Designing a nanobody against an acyl carrier protein

A site that mixes oily side chains with acidic ones poses a chemical problem: a binder must cover the nonpolar groups while leaving each charge either water or a polar partner. The target here, an acyl carrier protein from Actinomycetes, presents such a site, and the binder is a 118-residue nanobody.

Target sequence: MSDVLTRLAQIISEVVGPDFLLDVEITRETTFSDDLGLESIEFVALADKLRAHYDVDLVGFLADMDIDEIMAMSVGRLADHIEMAAARG

Starting nanobody: QVQLVETGGGLVQPGGSLKLSCAASGSSVDYYVMGWYRQAPGKQRELVATMFLSGGAKSEDSVKGRFTISRDNAKNTVYLQMNSLKPEDTAVYYCNALDIYGGLKQYWGQGTQVTVSS

Structure prediction before any mutation:
């Protein structure tokens, strides 16, 4: 159930490095834009890890969202998408 | 890294039409999720239309059936066709490019004024 959120937080931690998370707690409400603010190379690394671990296409998930939806997207929303993709598959 | 310039705004009577252009330079418009926003005096900026990476288009409910976003890759330009204009459409219209490959960075144009008045 929340295992996907926990694992996703671990993946994010691997991407940004442990020093970054000294000041940032990753919760369901943590946003990718305002809270995490990933650099381009970190975002690519995240996308690669999600494909490897969950067979999830992060860019494809975002590609059909409007700008406001993408900018408000939270870690929890991505976790929910991962859970739904796993249930189908 | 992409620069956006909006043109095509102006004064128009209710029921009239305008076509806005968002000319991009420095990068191709098909690399971004493109959007048109507007901001009326004293109001928050609101999204009115989106061109998805897939090439699909969506107009928000407030303008549905009247505004259409389109893209011309050869001219590196995104458009907003505005029909059946109403006084409540009066606003500064902004083009936005969202780089989902580049950490969700947004690029904005300077805006173009649309005024709908008799």
């Amino acid at each position: 159930m929340s295992d996907v959120l926990t694992r996703l937080a671990q993946i994010i931690s691997e991407v940004v490095g442990p020093d970054f998370l000294l000041d940032v707690e990753i919760t369901r409400e943590t946003t990718f834009s305002d809270d995490l603010g990933l650099e381009s190379i970190e975002f690519v690394a995240l996308a690669d890890k999600l494909r490897a671990h969950y067979d999830v296409d992060l860019v494809g998930f975002l590609a059909d969202m409007d700008i406001d939806e993408i900018m408000a997207m939270s870690v929890g929303r991505l976790a929910d998408h991962i859970e739904m993709a796993a249930a189908r598959g | 890294q992409v620069q956006l310039v909006e043109t095509g705004g102006g004064l128009v009577q209710p029921g009239g039409s305008l076509k806005l252009s968002c000319a991009a330079s420095g990068s191709s418009v098909d690399y971004y999720v493109m959007g048109w926003y507007r901001q009326a005096p004293g109001k928050q900026r609101e999204l009115v239309a989106t061109m998805f990476l897939s090439g699909g288009a969506k107009s928000e409910d407030s303008v549905k059936g009247r505004f259409t976003i389109s893209r011309d890759n050869a001219k590196n330009t995104v458009y907003l066709q505005m029909n059946s204009l109403k006084p409540e459409d009066t606003a500064v219209y902004y083009c936005n490019a969202l780089d989902i490959y580049g950490g969700l960075k947004q690029y904005w144009g300077q805006g173009t004024q649309v005024t709908v008045s008799s």

Numbering runs sequentially along each chain and follows no antibody scheme. All structures are computed, and every verdict on binding is a prediction from the modeled interface, not a measurement.

At the start, the nanobody's third binding loop, CDR3, covers nonpolar target residues including Phe43, Val59, Ile67, Ile70 and Met71. CDR2 lies along target residues Ala63 to Asp66, while CDR1 and the framework meet the stretch from Asp66 to Asp68. Each candidate is made from the template, meaning the best design so far, and its mutations carry forward only if it becomes the new template.

Candidate 1. How would predicted binding shift with asparagine in place of Leu104? Result: It would likely weaken greatly. In CDR3, Leu104 rests against target Phe32, Phe43 and Ile70, and the candidate has no reliable bound arrangement. In this template, a polar amide may give up nonpolar contact that nothing else replaces.

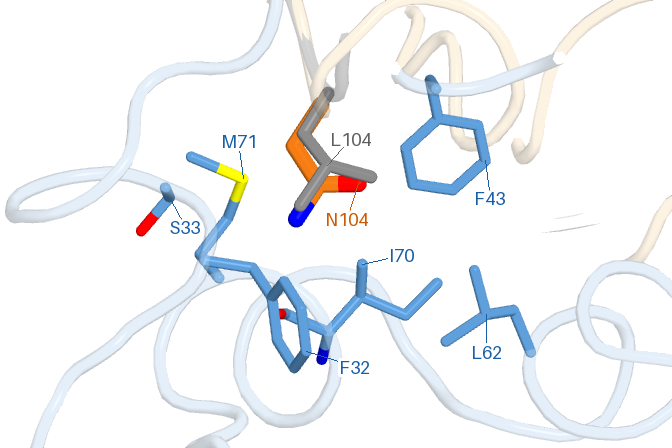
Asparagine (orange) in place of Leu104 (gray), overlaid on the template's pose near target Phe32, Phe43 and Ile70 (blue). These views use one predicted model apiece and draw its polar contacts as dashes; the text follows the consensus of the predictions, so the two can differ.

Candidate 2. Does combining isoleucine in place of Leu53, leucine in place of Ile100 and lysine in place of Gly103 raise, lower or preserve binding? Result: It lowers predicted binding sharply. In the template, Leu53 of CDR2 touches target Ala63. In CDR3, Ile100 meets target Val59, Leu62 and Ile70, while Gly103 skims target Leu38, Ser40 and Phe43. The candidate cannot be placed with confidence. Lysine may crowd the loop, but no mutation can be singled out.

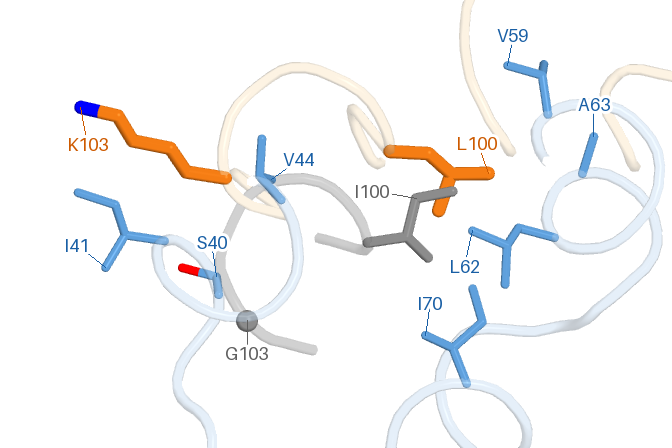
Leucine in place of Ile100 and lysine in place of Gly103, with target Ser40, Val59, Leu62 and Ile70.

Candidate 3. How is binding affected by valine in place of Gln106? Result: Very negatively, the model predicts. Gln106 of CDR3 lies against target Met71, and no dependable complex emerges after the mutation. Short, branched valine may lack the reach or shape to replace glutamine, even beside a nonpolar partner.

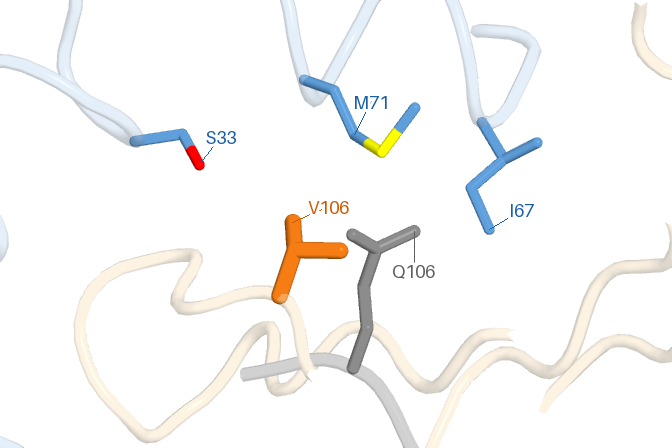
Valine in place of Gln106, with target Ser33, Ile67 and Met71.

Candidate 4. Is weaker binding than the template's expected with glycine in place of Tyr101? Result: Yes, weaker binding is predicted. Tyr101 of CDR3 leans on target Val59, whereas glycine only brushes target Ser40, Phe43 and Val44. Binder Ile100 takes over target Phe43 from binder Leu104, and binder Leu98 loses target Met71. Removing the side chain entirely may loosen the loop.

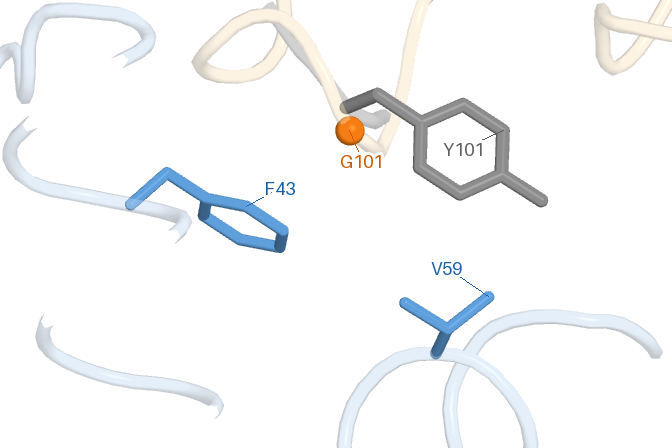
Glycine in place of Tyr101, with target Phe43 and Val59.

Candidate 5. How would predicted binding shift with methionine in place of Phe52? Result: It would probably strengthen, and this candidate becomes the template. The CDR2 residue keeps target Asp64 and Met65 but releases Asp66. Binder Leu53 gains a backbone hydrogen bond with target Ala63, and binder Val33 and Leu47 reach target Ile70 and Ile67, respectively, although binder Tyr37, Asn96 and Leu104 lose some packing. Flexible methionine may let the loop settle better than a rigid ring does.

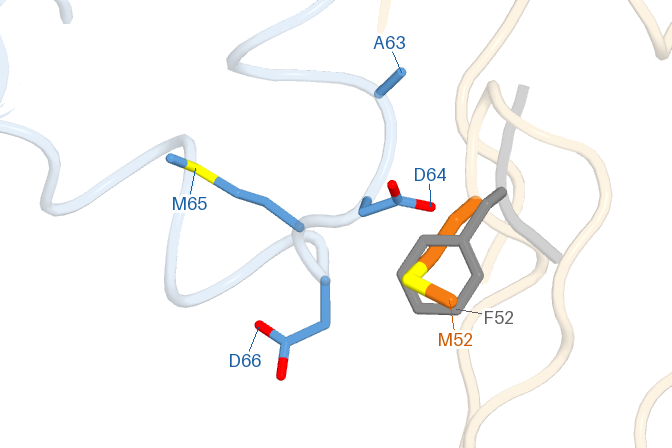
Methionine in place of Phe52, with target Ala63, Asp64, Met65 and Asp66.

Candidate 6. Does combining aspartate in place of Ser54, aspartate in place of Tyr101 and leucine in place of Gln106 raise, lower or preserve binding? Result: It lowers predicted binding greatly. Ser54 of CDR2 hydrogen-bonds to target Ala63 and Asp64, Tyr101 covers target Phe43 and Val59, and Gln106 meets target Met71. The candidate finds no convincing fit. Added negative charge plausibly repels this acidic target, though the mutations are not separated.

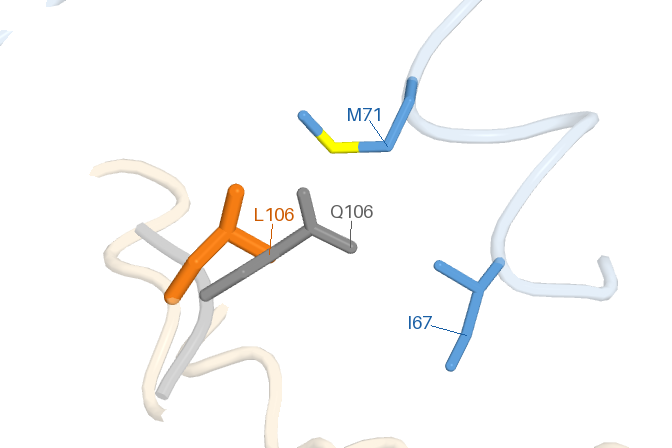
Leucine in place of Gln106, overlaid on the template's pose near target Ile67 and Met71.

Candidate 7. How is binding affected by serine in place of Thr50, aspartate in place of Ser54 and alanine in place of Gly103? Result: The predicted effect is strongly negative. Thr50 of CDR2 sits against target Asp66, and Gly103 grazes target Leu38 and Ser40. The new aspartate would face target Asp64, which serine hydrogen-bonds. Repulsion is a reasonable guess, but the candidate's placement is uncertain and any of the mutations could contribute.

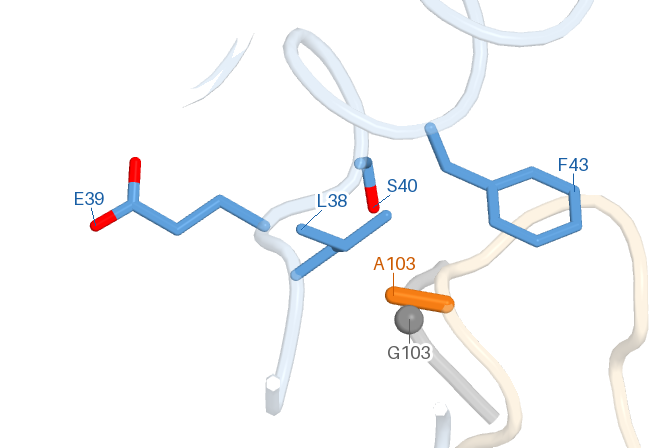
Alanine in place of Gly103, with target Leu38, Glu39, Ser40 and Phe43.

Candidate 8. Is weaker binding expected with arginine in place of Leu53? Result: No, comparable binding is predicted, and the template stays. Arginine keeps both the packing and the backbone hydrogen bond with target Ala63. Binder Gly102 and Leu104 pick up target Ser40 and Phe43, respectively, while binder Val33 loses target Ile70. A position that works partly through its backbone may be more tolerant of a new side chain.

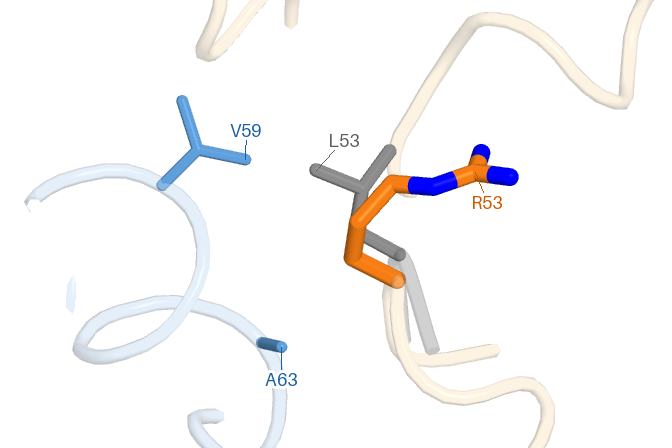
Arginine in place of Leu53, with target Val59 and Ala63.

Candidate 9. How would predicted binding shift with isoleucine in place of Leu98? Result: It would likely weaken. Leu98 of CDR3 spans target Ile67, Ile70 and Met71, but isoleucine misses Ile70. Among other shifts, binder Leu104 leaves target Phe32 and Ser33, and binder Glu60 approaches the like charge of target Asp68. Branching nearer the backbone seems to suit this patch less well.

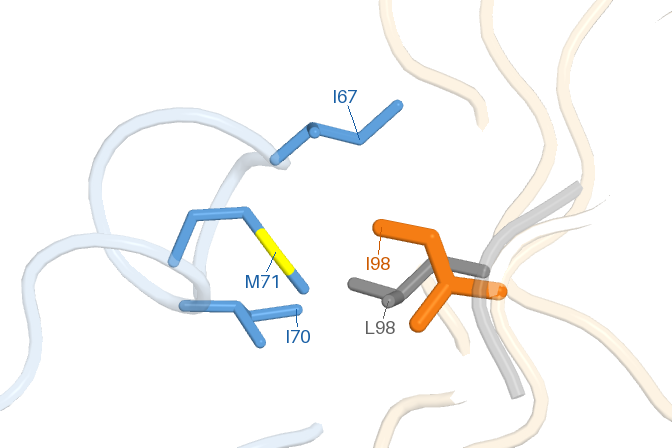
Isoleucine in place of Leu98, with target Ile67, Ile70 and Met71.

Candidate 10. Does combining isoleucine in place of Gly35, valine in place of Tyr101 and isoleucine in place of Gln106 raise, lower or preserve binding? Result: It lowers predicted binding steeply. Gly35 of CDR1 lies at the edge of target Ile67, while Tyr101 and Gln106 cover target Phe43, Val59 and Met71 between them. No trustworthy complex forms in the model, so crowding at position 35 and lost reach in CDR3 both remain possible causes.

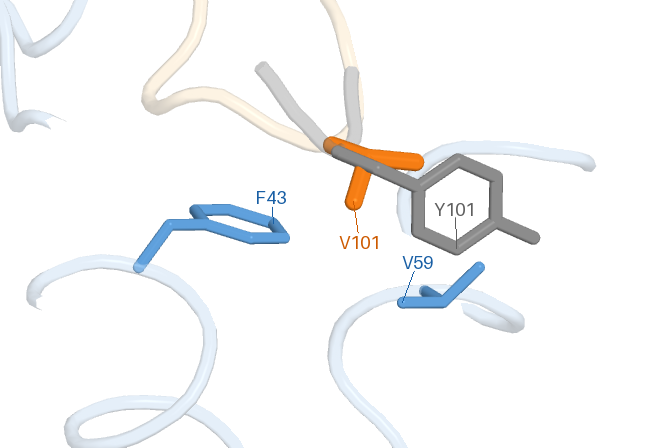
Valine in place of Tyr101, with target Phe43 and Val59.

Candidate 11. How is binding affected by methionine in place of Tyr101? Result: Positively, by prediction, and this candidate becomes the template. Tyrosine presses on target Phe43 and Val59, whereas methionine only brushes these, Ser40 and Val44. Binder Ile100 trades target Ile70 for Phe43, and binder Val33 also loses Ile70. These contacts do not readily explain the gain.

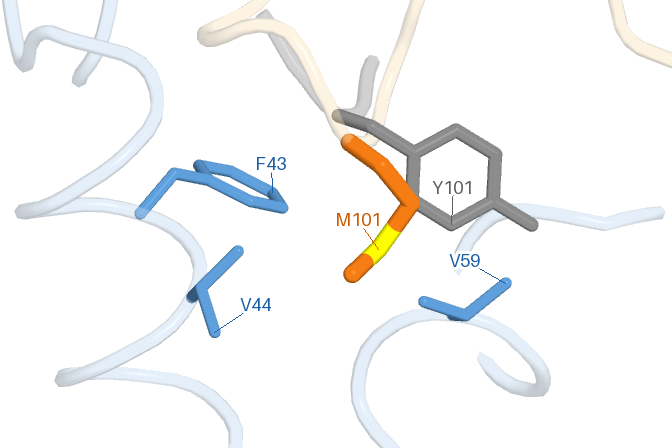
Methionine in place of Tyr101, with target Phe43, Val44 and Val59.

Candidate 12. Is weaker binding expected with isoleucine in place of Thr50? Result: Yes, much weaker binding is predicted. Thr50 abuts target Asp66, and the candidate has no well-defined docking position. A larger side chain without a hydroxyl probably sits poorly in this polar spot.

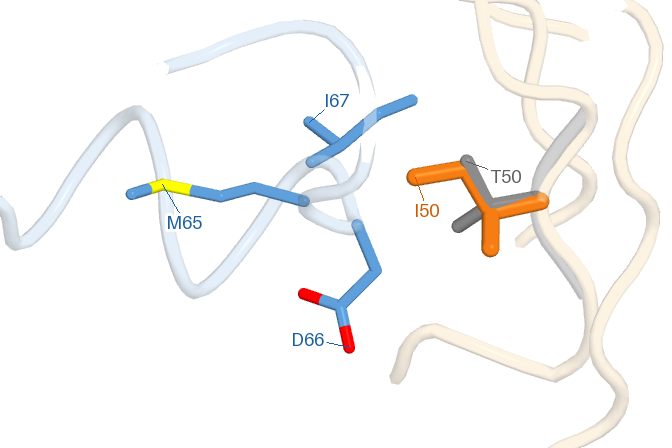
Isoleucine in place of Thr50, overlaid on the template's pose near target Met65, Asp66 and Ile67.

Candidate 13. How would predicted binding shift with isoleucine in place of Thr50, aspartate in place of Ser54 and phenylalanine in place of Leu98? Result: It would likely weaken greatly. Thr50 meets target Asp66, Ser54 bonds to target Ala63 and Asp64, and Leu98 covers target Ile67, Ile70 and Met71. The new contacts cannot be assigned reliably. Isoleucine at position 50 is damaging alone, so little can be inferred about the other mutations.

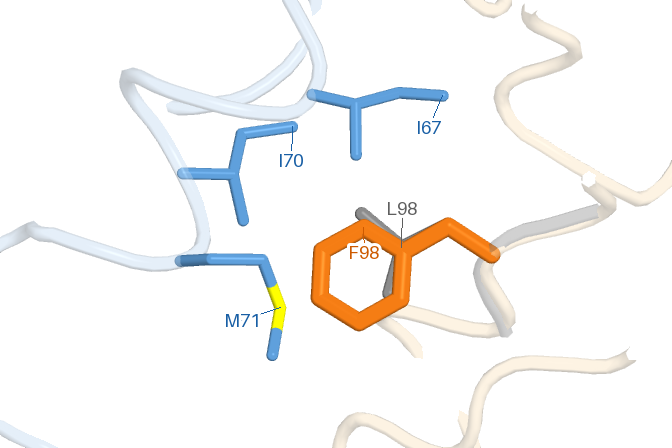
Phenylalanine in place of Leu98, overlaid on the template's pose near target Ile67, Ile70 and Met71.

Candidate 14. Does arginine in place of Leu104 raise, lower or preserve binding? Result: It lowers predicted binding sharply. Leu104 now touches target Phe32, Ser33 and Met71, and with arginine the model settles on no credible arrangement. A long, charged side chain may not fit this largely nonpolar spot, despite the target's overall acidity.

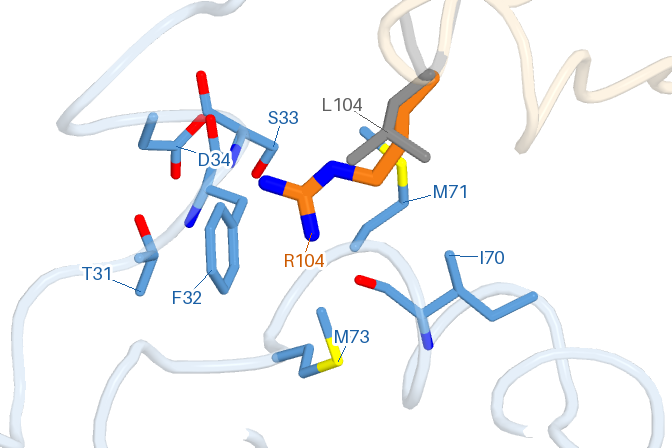
Arginine in place of Leu104, overlaid on the template's pose near target Phe32, Ser33 and Met71.

Candidate 15. How is binding affected by leucine in place of Tyr31, lysine in place of Met52 and tyrosine in place of Met101? Result: Very negatively, in the prediction. Position 31 of CDR1 has no lasting target contact either way, and Tyr101 rests on target Val59. Lys52 keeps methionine's packing while adding a hydrogen bond to the target's Asp64 backbone and a salt bridge to Asp66. However, framework Tyr37 loses its hydrogen bond to target Asp68, and framework Leu47 leaves target Asp66 and Asp68. These losses may outweigh the gains, though no single mutation can be blamed.

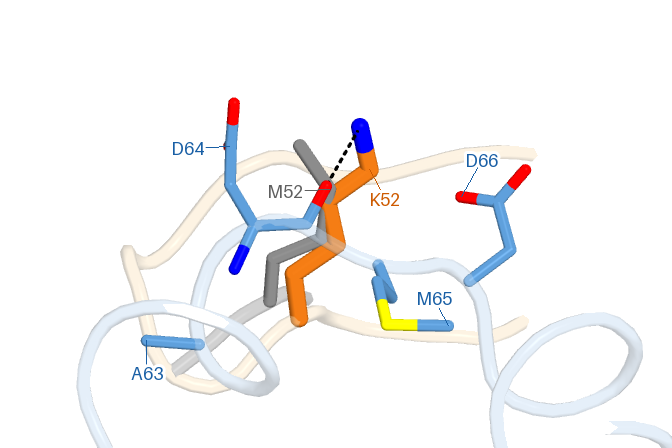
Lysine in place of Met52, with target Asp64, Met65 and Asp66.

Candidate 16. Is weaker binding expected with alanine in place of Thr50? Result: Yes, far weaker binding is predicted. The nanobody docks differently, with position 50 against target Met84 instead of Asp66. Since smaller and larger nonpolar replacements both fare badly, threonine's shape and hydroxyl may together help set the orientation.

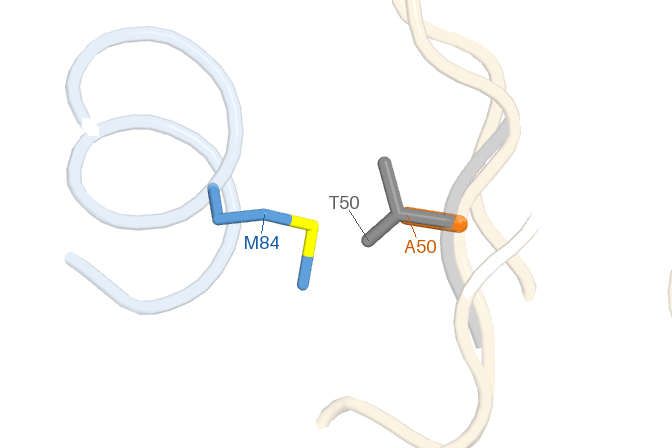
Alanine in place of Thr50 near target Met84, with the template overlaid on the new pose.

Candidate 17. How would predicted binding shift with lysine in place of Thr50? Result: It would likely weaken greatly. Thr50's neighbor, target Asp66, offers lysine an opposite charge, yet no reliable complex emerges. Charge matching probably cannot compensate for a side chain too long for the space.

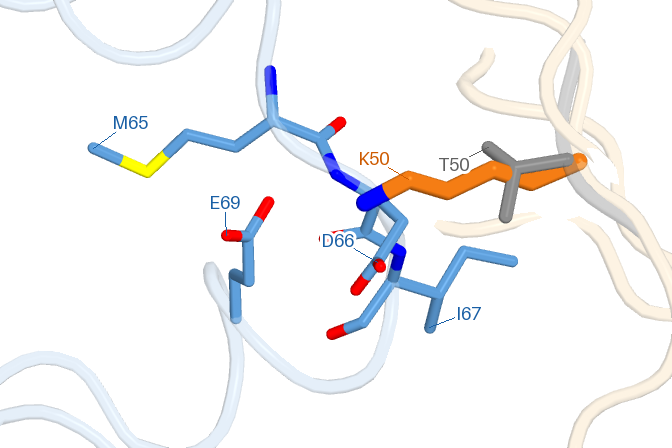
Lysine in place of Thr50, overlaid on the template's pose near target Asp66, Ile67 and Glu69.

Candidate 18. Does combining arginine in place of Ser54, tyrosine in place of Met101 and asparagine in place of Leu104 raise, lower or preserve binding? Result: It raises predicted binding, and this candidate becomes the template. Arg54 keeps the backbone pairing with target Ala63, hydrogen-bonds to the target's Gly60 backbone and replaces serine's hydrogen bond to target Asp64 with a salt bridge. Tyr101 covers target Phe43 and Val59 and makes a backbone hydrogen bond to Ser40. Asn104 loses target Phe32 but keeps Met71 and hydrogen-bonds to Ser33. Binder Thr50 gains a hydrogen bond to the target's Ile67 backbone, while binder Tyr37 loses its bond to target Asp68. Credit belongs to the combination, and the contrast with candidate 1 suggests that asparagine's effect depends on its surroundings.

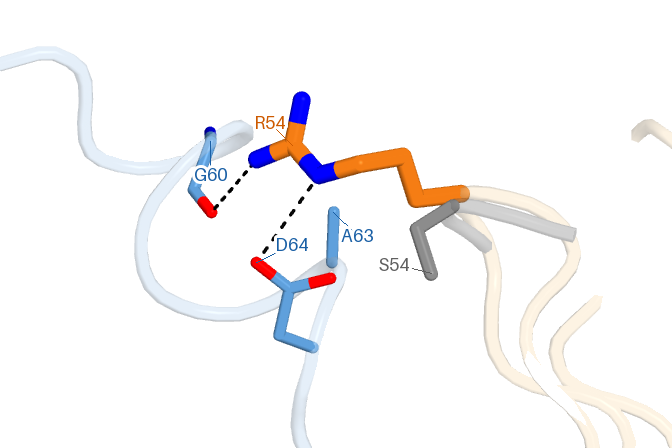
Arginine in place of Ser54, with target Gly60, Ala63 and Asp64.

Candidate 18 is the best design overall, with a confidently modeled interface and far better predicted binding than the start. It carries methionine in place of Phe52, arginine in place of Ser54 and asparagine in place of Leu104, with position 101 back to tyrosine.

Final sequence: QVQLVETGGGLVQPGGSLKLSCAASGSSVDYYVMGWYRQAPGKQRELVATMMLRGGAKSEDSVKGRFTISRDNAKNTVYLQMNSLKPEDTAVYYCNALDIYGGNKQYWGQGTQVTVSS

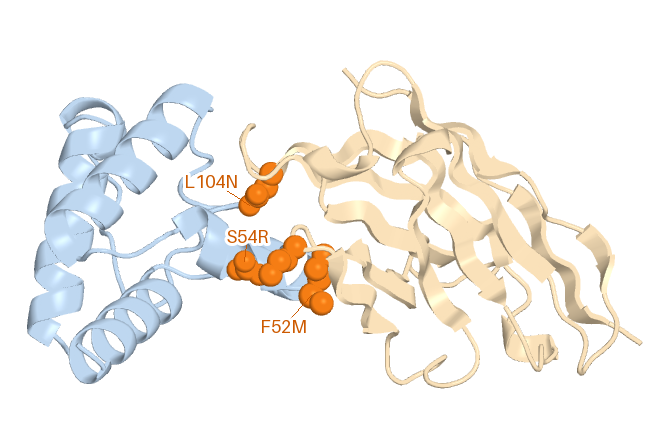
The final complex, with the target pale blue, the binder pale orange and side chains that differ from the start as orange spheres.

For this target, the predictions favor nonpolar cover from binder Val33, Tyr37, Leu47, Leu98 and Ile100 over the patch around target Ile67 and Ile70, with leucine preferred to isoleucine at position 98. They favor keeping binder Gln106 against target Met71, and a sizable side chain at binder position 101 near target Phe43 and Val59. Methionine beats tyrosine there as a lone mutation, although tyrosine serves in the best design. Binder position 104 takes leucine or, in the final combination, asparagine.

Along the target's acidic stretch, the predictions favor binder Thr50 and flexible Met52, with binder Arg54 and Lys58 pairing with target Asp64 and Asp66 in the best design. Position 53 accepts leucine or arginine. They disfavor replacing Thr50, glycine at 101, arginine at 104 and valine at 106. Added aspartates and replacements for binder Gly35 or Gly103 also warrant caution, though that evidence comes only from combined mutations.